The target is a DUF732 domain-containing protein from Burkholderiaceae.

Target sequence: MQINRTLFALTAIVMASTAIAQTPAGIPQTVSPDQYQSMPPAERQIYVAGVLDADRVLFQQTQPVFAACLNRVTLAQATDVIDKGLPTLKPELRASMPLAVHNALIEACDRGGYKMP

Starting antibody Fv, numbered sequentially along each chain: VH: EVQLQQSGAELVRPGASVKLSCTASGFTDPILAMHWVKQRPEQGLEWIGRISINDDLTEYDPSFQGKATITADTSSNTAYLELSSLTSEDTAVYYCTRMGDTIYHAFAYWGQGTSVTVSS VL: DIQMTQSPASLSASVGETVTITCRASGNIDNKLAWYQQKQGKSPQLLVYNANNLADGVPSRFSGSGSGTQYSLKINSLQPEDFGSYYCQHGYSSYPYTFGGGTKLEVK

This is the structural model for those sequences.
Amino acid sequence: MQINRTLFALTAIVMASTAIAQTPAGIPQTVSPDQYQSMPPAERQIYVAGVLDADRVLFQQTQPVFAACLNRVTLAQATDVIDKGLPTLKPELRASMPLAVHNALIEACDRGGYKMP
Amino acid sequence: EVQLQQSGAELVRPGASVKLSCTASGFTDPILAMHWVKQRPEQGLEWIGRISINDDLTEYDPSFQGKATITADTSSNTAYLELSSLTSEDTAVYYCTRMGDTIYHAFAYWGQGTSVTVSS
Amino acid sequence: DIQMTQSPASLSASVGETVTITCRASGNIDNKLAWYQQKQGKSPQLLVYNANNLADGVPSRFSGSGSGTQYSLKINSLQPEDFGSYYCQHGYSSYPYTFGGGTKLEVK
């Protein structure tokens, strides 16, 4: 057990380890914009894929438009398109990262002629 | 670096057809729509229609249905405008145009235009 | 279908003057309004998008304004290179996209 080398430090670290175990180990509610922007490209792609996976279940009305728009579009390309659109969104459309990803895709598809009904 | 390169000027007779081309290069956005715009001599701009290059979905102004046919070749990033049954009313400059990657609902990129002259 | 009514059709002005061109949409276009400049013999060039945003490289003497159905392009302190034709255009959610009839800005 790699606790401090003194008798007091050993006892304090064990008690501190117990106190750390009592701290809530919650998962963040959403990835922040700063966290997303600091991700390497592969991690951003995985994040976007996860958001779009949930989107297919939770927002079924947009899925026919997204399926047509993203025809022949790779995950890497879709992520790049979304990343370029994020700074152009109105603040209310990018209040959270999942919302920002969803709305950036709507706007990119709209520019391509794939409009929401 | 971004370019829309259009085919050369056309001199054609009434009743013939013509097919114009527009090749896009330097774009990184994979969701491409190409639009076509007509401008008669000393007249304003008229939107003809558009095509989504990745799935060939088209839309036309109703006044150009039956006159214009827009197609694309996704492997070469090229869109085409075919005009049929040409008359003197079809004498115009034809532009291809595209929206920008980050500029919504505005034509940020324009080809140089192709002049079509219908002469008897 | 949304119609764009642009006025005036022609305008004469001198270098240094300030001019305003207006554009009215027949229905709400949610500020999805663009302005283009076209010089003689050239392709149109984007000046303003989303009603009030200048495109890259456009001088600050140009400004767009408006909302709903009423929009304006203002050119402060006209320069010799500003003479030519100007068009508004909507790119709202339904086709067809339509242009205004144009304004020819001529040197007085």
């Amino acid at each position: 057990m790699q606790i401090n080398r003194t008798l007091f430090a050993l006892t304090a670290i064990v008690m501190a380890s117990t106190a750390i175990a009592q701290t809530p180990a919650g998962i963040p509610q959403t990835v922040s914009p700063d966290q997303y922007q600091s991700m390497p490209p592969a991690e951003r792609q995985i994040y976007v894929a996860g958001v779009l996976d949930a989107d297919r279940v939770l927002f079924q009305q947009t899925q026919p438009v997204f399926a047509a728009c993203l025809n022949r579009v790779t995950l890497a390309q879709a992520t790049d398109v979304i990343d370029k659109g994020l700074p152009t969104l109105k603040p209310e459309l990018r209040a959270s990262m999942p919302l920002a990803v969803h709305n950036a895709l709507i706007e990119a598809c709209d520019r391509g002629g794939y409009k929401m009904p | 670096e971004v370019q829309l390169q259009q085919s050369g000027a056309e001199l054609v007779r009434p009743g013939a057809s013509v097919k114009l081309s527009c090749t896009a290069s330097g774009f990184t956005d994979p969701i491409l729509a190409m639009h076509w715009v007509k401008q008669r001599p000393e007249q304003g701009l008229e939107w003809i229609g558009r095509i989504s290059i990745n799935d060939d979905l088209t839309e036309y102004d109703p006044s150009f249905q039956g006159k214009a046919t827009i197609t694309a070749d996704t492997s070469s990033n090229t869109a085409y405008l075919e005009l049929s049954s040409l008359t003197s009313e079809d004498t115009a400059v034809y532009y291809c145009t595209r929206m920008g990657d980050t500029i919504y609902h505005a034509f940020a990129y324009w080809g140089q235009g192709t002049s079509v002259t219908v002469s008897s | 279908d949304i119609q764009m009514t642009q006025s005036p059709a022609s305008l004469s002005a001198s270098v240094g003057e300030t001019v305003t061109i207006t554009c009215r949409a027949s229905g709400n276009i949610d500020n999805k309004l663009a302005w283009y400049q076209q010089k003689q013999g050239k392709s149109p060039q984007l000046l303003v998008y989303n009603a009030n945003n200048l495109a890259d490289g456009v001088p600050s003497r140009f400004s767009g304004s408006g909302s709903g159905t009423q929009y304006s392009l203002k050119i402060n302190s006209l320069q010799p290179e500003d003479f030519g034709s100007y068009y508004c255009q909507h790119g709202y959610s339904s086709y067809p996209y339509t242009f205004g009839g144009g304004t020819k800005l001529e040197v007085k």

All structures and binding effects described here are computed, not measured.

The first step changes P to R at heavy position 30 and Y to F at heavy position 104, and the variant is predicted to bind far worse. Heavy P30, in CDR-H1, rests against target V73, Q77 and V81, while heavy Y104, in CDR-H3, lies against target E107 and R111. Arginine may suit that largely nonpolar patch poorly, but the variant has no reliable pose and neither change can be singled out.

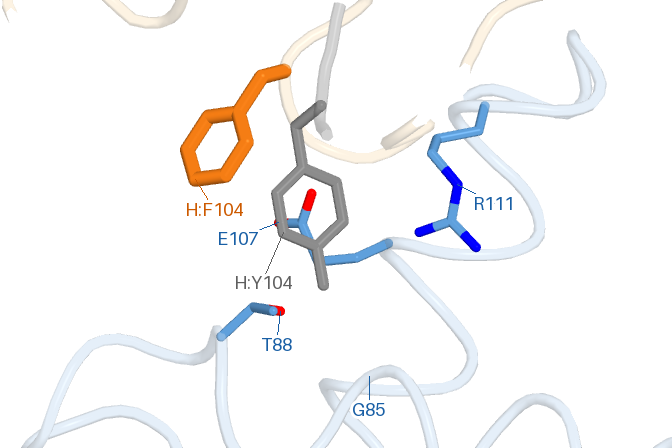
Heavy Y to F at position 104, laid onto the earlier design's pose near target E107 and R111, with the old side chain gray, the new one orange and target residues blue. These views use one predicted model apiece and draw its polar contacts as dashes; the discussion ignores those that don't recur across predictions.

Changing S to M at light position 93 makes the modelled interaction much weaker. This CDR-L3 serine only grazes target K115, so its contacts don't explain the drop, and the methionine variant cannot be placed with confidence.

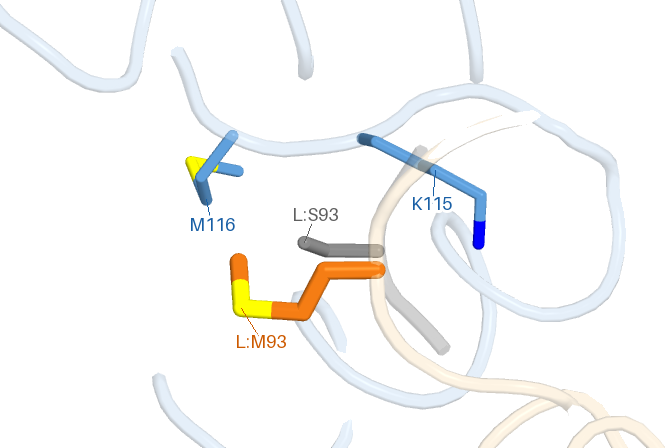
Light S to M at position 93, laid onto the earlier design's pose beside target K115 and M116.

Next come T to R at heavy position 28 and G to Y at heavy position 100, a pair that underperforms badly in silico and leaves the pose uncertain. Heavy T28 hydrogen-bonds to target K84, and the backbone of heavy G100 to target R111. Arginine might repel the lysine, or tyrosine might crowd CDR-H3.

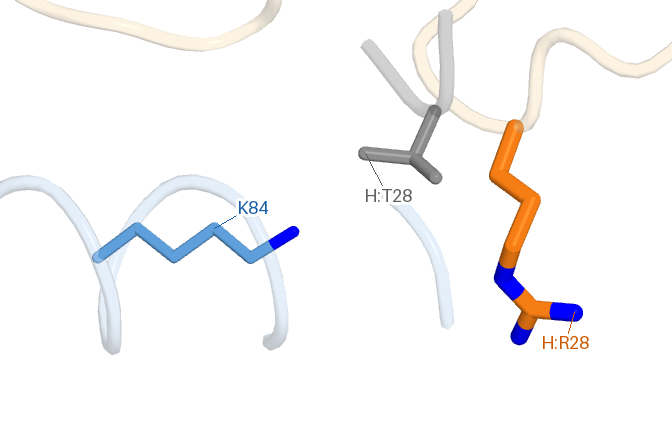
Heavy T to R at position 28, with target K84.

With N to A at heavy position 54 and D to Y at heavy position 101, predicted binding is about the same. Alanine gives up hydrogen bonds to target C69 and R72, while tyrosine trades a backbone hydrogen bond to target R111 for packing on V81 and K84. Elsewhere, heavy E59 gains a salt bridge to target K115 as light Y95 and Y97 lose their contacts with it. Gains and losses may cancel, and the starting design remains the running best.

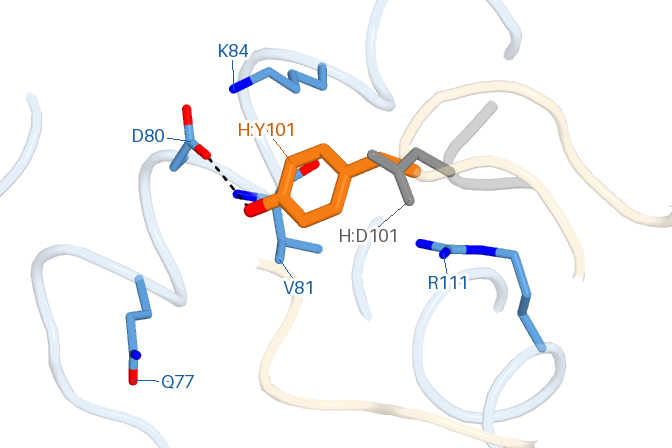
Heavy D to Y at position 101, with target V81, K84 and R111.

Y to W at light position 97 is computed to be strongly unfavorable. The CDR-L3 tyrosine both packs against target K115 and hydrogen-bonds to it. Tryptophan is bulkier and lacks the hydroxyl, so it probably cannot do both jobs, though no dependable pose emerges to show this.

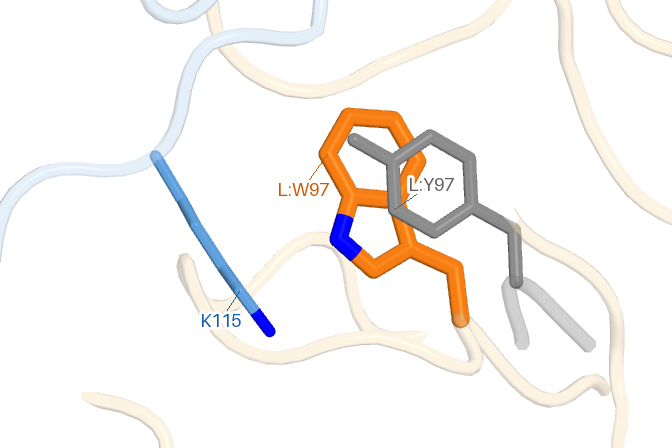
Light Y to W at position 97, with target K115.

In CDR-H2, D to N at heavy position 55 plus L to K at heavy position 57 is predicted to bind much worse. Both original residues lie against target Y114, and the aspartate also hydrogen-bonds to it. Making this loop more positive may be costly near target R72 and K115, but without a settled pose that is a guess.

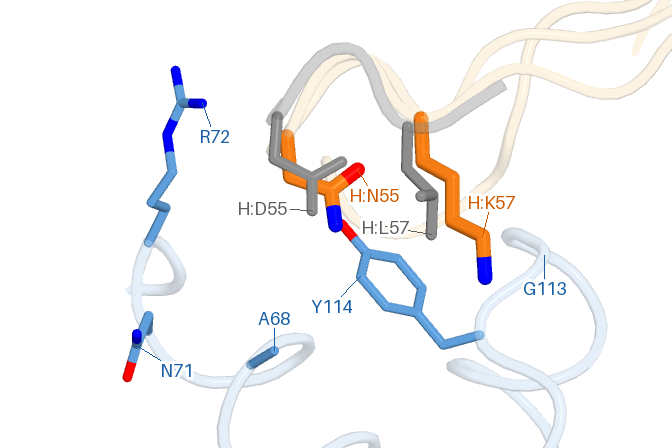
Heavy D to N at position 55 and L to K at position 57, with target R72 and Y114.

When I changes to Y at heavy position 31, the modelled interaction gets far weaker. The isoleucine nestles against target C69 and Y114. The variant finds no convincing pose, plausibly because this spot suits a compact aliphatic side chain and has no room for a phenol ring.

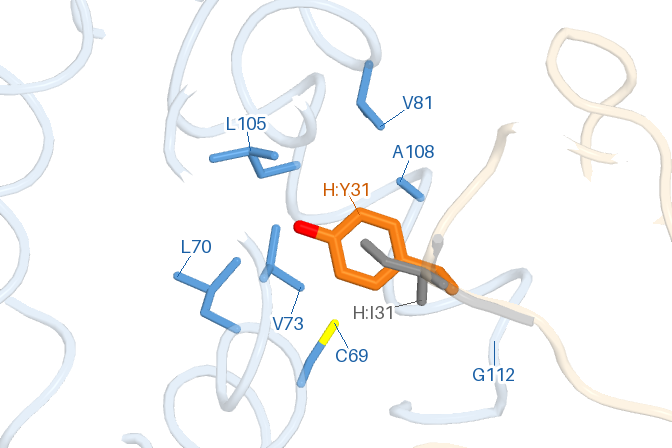
Heavy I to Y at position 31, with target C69, V73 and A108.

N to G at heavy position 54 outperforms the running best in silico and is carried forward. Glycine loses the hydrogen bond to the target C69 backbone but keeps its own backbone hydrogen bond to target R72. The asparagine side chain therefore seems dispensable, although the contacts don't explain why removing it helps.

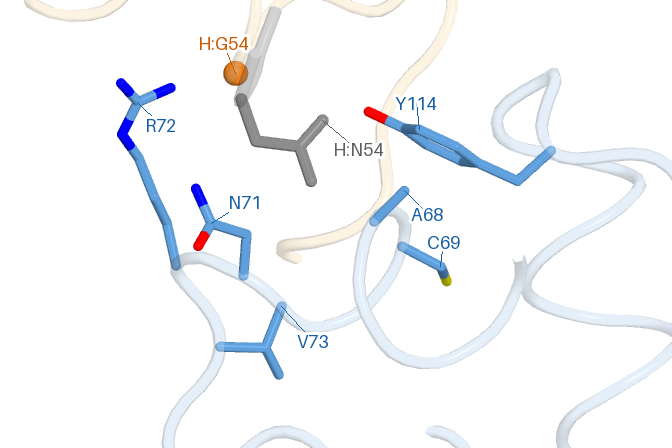
Heavy N to G at position 54, with target C69 and R72.

On this background, D to Y at heavy position 101, now alone, is computed to be unfavorable. In the running best, the aspartate forms a salt bridge with target K84. Tyrosine merely packs against that lysine, which appears to be a poor substitute for an opposite charge.

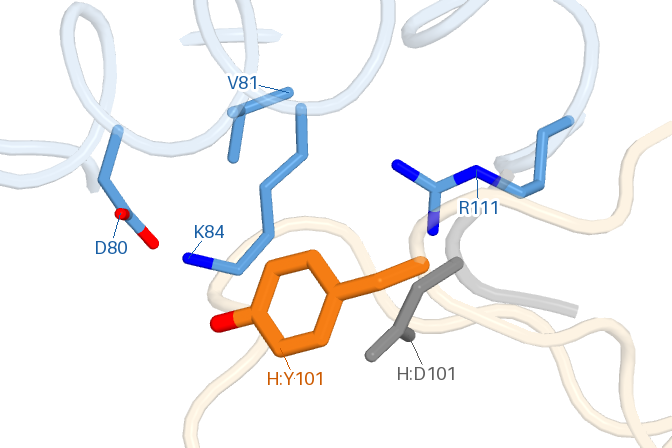
Heavy D to Y at position 101, with target D80, K84 and R111.

The following step combines R to T at heavy position 50 with S to G at heavy position 52 and underperforms by a wide margin in silico. Heavy R50 and S52 hydrogen-bond to the backbone of target G113 and G112, respectively. Threonine is probably too short to reach, and glycine has no hydroxyl. The pose is unresolved, and the cost cannot be divided between them.

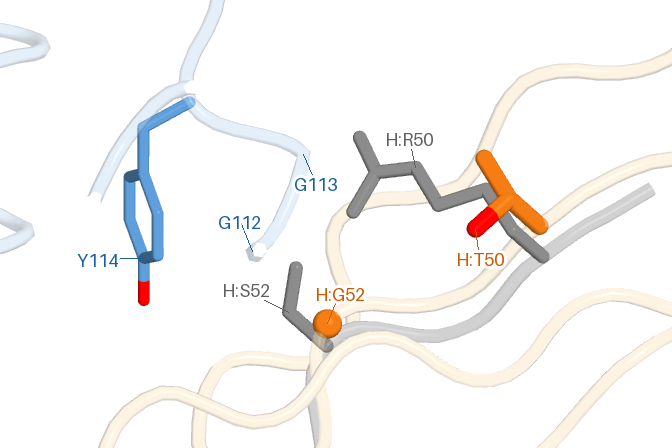
Heavy R to T at position 50 and S to G at position 52, with target G112, G113 and Y114.

S to R at heavy position 52, by itself, is predicted to bind worse. Arginine still touches target Y114, but its hydrogen bond goes to the backbone of target G113 instead of G112. Heavy L32 gains packing on target R111, while heavy P30, D55 and Y104 each lose some. The long side chain seems to shift the fit across the interface.

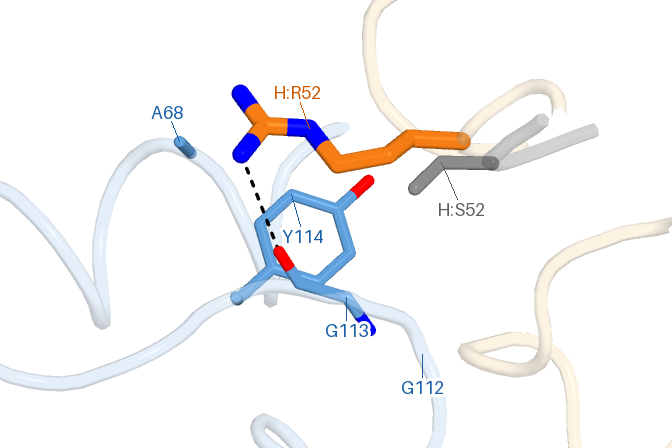
Heavy S to R at position 52, with target G112, G113 and Y114.

Pairing D to N at heavy position 101 with Y to F at heavy position 104 weakens the modelled interaction greatly. Asparagine makes a backbone hydrogen bond to target R111 but cannot keep the salt bridge to K84. Phenylalanine retains the packing on target E107 and R111 and adds T88. The lost charge is a natural suspect, yet both variants carrying heavy F104 fare very poorly, so the missing hydroxyl may matter too.

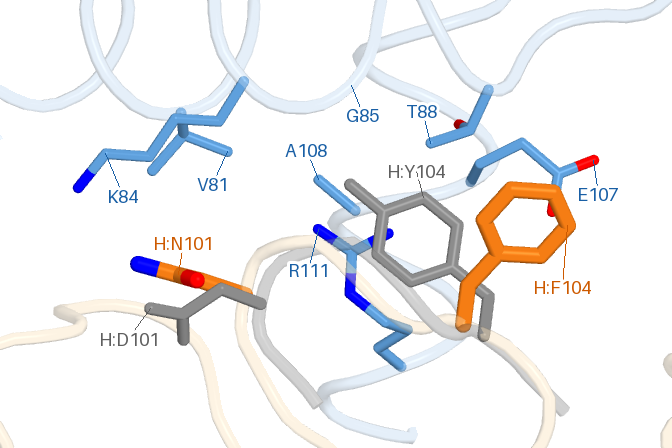
Heavy D to N at position 101 and Y to F at position 104, with target K84, T88, E107 and R111.

G to Q at heavy position 54 is computed to be roughly neutral, and glycine stays. Glutamine keeps the same backbone hydrogen bond to target R72. Since a much longer side chain does about as well, small size is unlikely to be what this position needs.

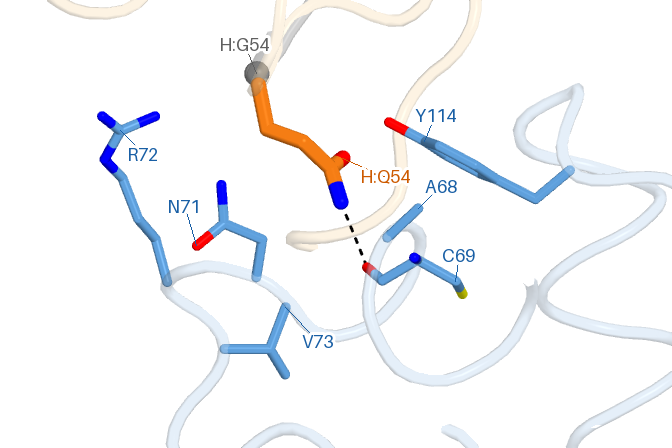
Heavy G to Q at position 54, with target C69 and R72.

A change from P to W at heavy position 30 is predicted to bind far worse, with no trustworthy pose. Proline fits against target V73, Q77 and V81 while restricting the CDR-H1 backbone. Hydrophobicity alone is apparently not enough, and shape or rigidity probably counts.

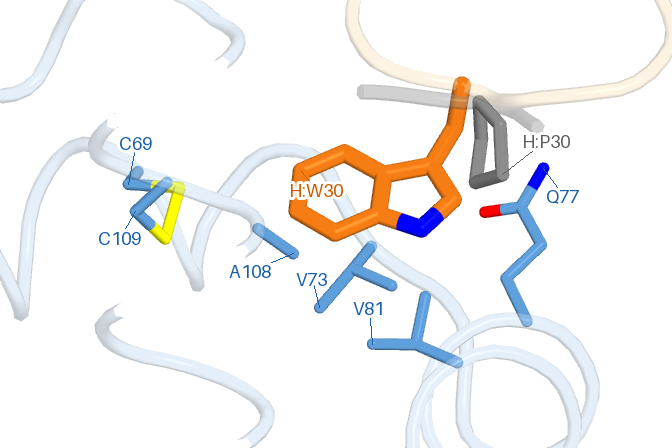
Heavy P to W at position 30, with target V73, Q77 and V81.

G to Q at heavy position 54 together with Y to R at light position 97 underperforms in silico. Here glutamine hydrogen-bonds to the target C69 backbone instead of R72. Arginine makes no lasting target contact, and light S93 also loses its backbone hydrogen bond to target K115. Because the glutamine is neutral alone, the likely cause is replacing the lysine's aromatic partner with a like charge.

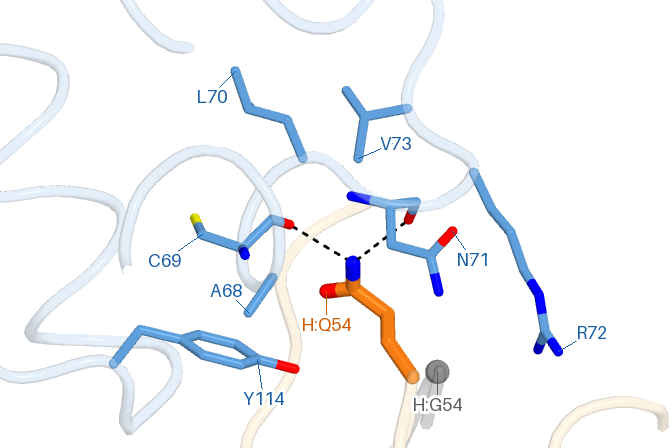
Heavy G to Q at position 54, with target C69, N71 and R72.

With L to F at heavy position 32 and L to N at heavy position 57, the modelled interaction gets stronger, and this becomes the running best. Position 32 grazes target G112 as leucine, and both R111 and G112 as phenylalanine. Asparagine only brushes target Y114, where leucine packed against it. Meanwhile, heavy I31 exchanges its contact with target Y114 for one with V73. That resettling may help, but the contacts offer no clear explanation and neither change is tested alone.

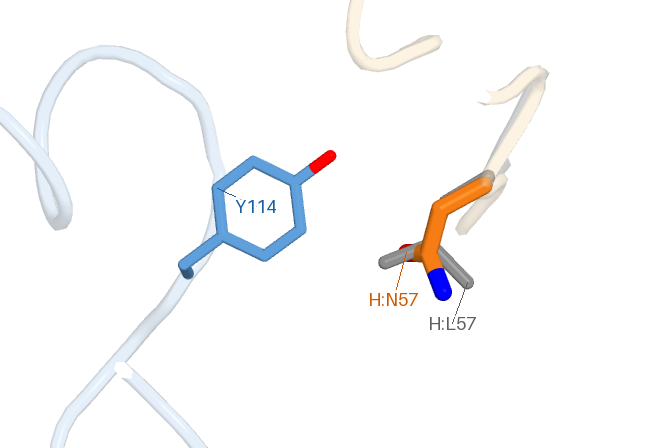
Heavy L to N at position 57, with target Y114.

P to N at heavy position 30 with Y to E at light position 95 is computed to be unfavorable. Asparagine keeps proline's contact with target Q77 but loses V81, which heavy I31 picks up. Glutamate, despite its complementary charge, hardly reaches target K115, and light Y97 stops packing on that lysine too. Either loss of packing could be responsible.

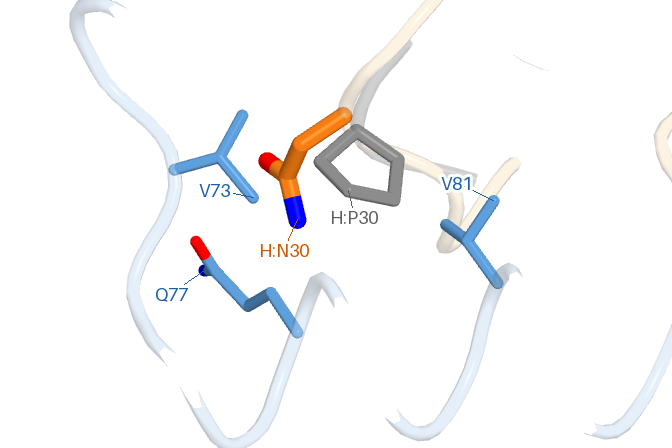
Heavy P to N at position 30, with target V73, Q77 and V81.

The best design overall carries three heavy-chain changes: L to F at position 32, N to G at position 54 and L to N at position 57. It is predicted to bind far better than the start, with moderate confidence in the modelled interface.

Final sequence: VH: EVQLQQSGAELVRPGASVKLSCTASGFTDPIFAMHWVKQRPEQGLEWIGRISIGDDNTEYDPSFQGKATITADTSSNTAYLELSSLTSEDTAVYYCTRMGDTIYHAFAYWGQGTSVTVSS VL: DIQMTQSPASLSASVGETVTITCRASGNIDNKLAWYQQKQGKSPQLLVYNANNLADGVPSRFSGSGSGTQYSLKINSLQPEDFGSYYCQHGYSSYPYTFGGGTKLEVK

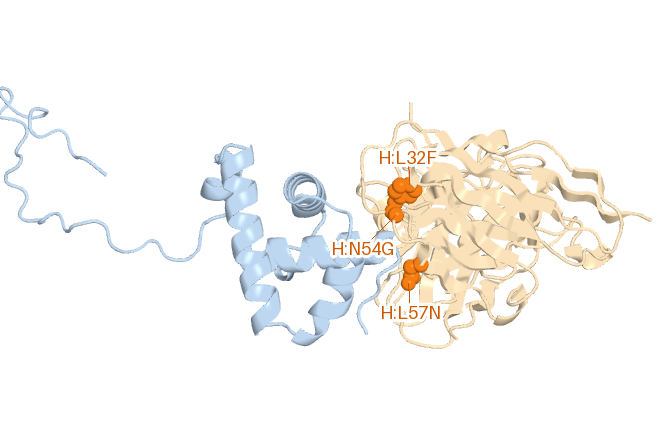
The whole final complex, with the target pale blue, the binder pale orange and the side chains that differ from the start as orange spheres.

For this target, the predictions favor acidic residues facing its helical K84 and R111. Heavy D101 forms salt bridges with both, and heavy D29 with R111. Heavy M99, G100 and Y104 also surround target R111, and the tyrosine is safest left intact. The patch around target C69, V73, Q77 and V81 favors the compact nonpolar pair heavy P30 and I31, where large aromatics are best avoided.

Along target G112 to Y114, the models favor hydrogen-bonding side chains of the right length, as in heavy R50, S52 and D55. Target K115 appears to prefer light Y95 and Y97 to charged replacements, and neither tryptophan at light 97 nor methionine at light 93 is tolerated. No variant that introduces arginine or lysine improves predicted binding. The computed gains come from beside the main anchors: heavy position 54, where glycine or glutamine serves, and heavy F32 with N57 as a pair.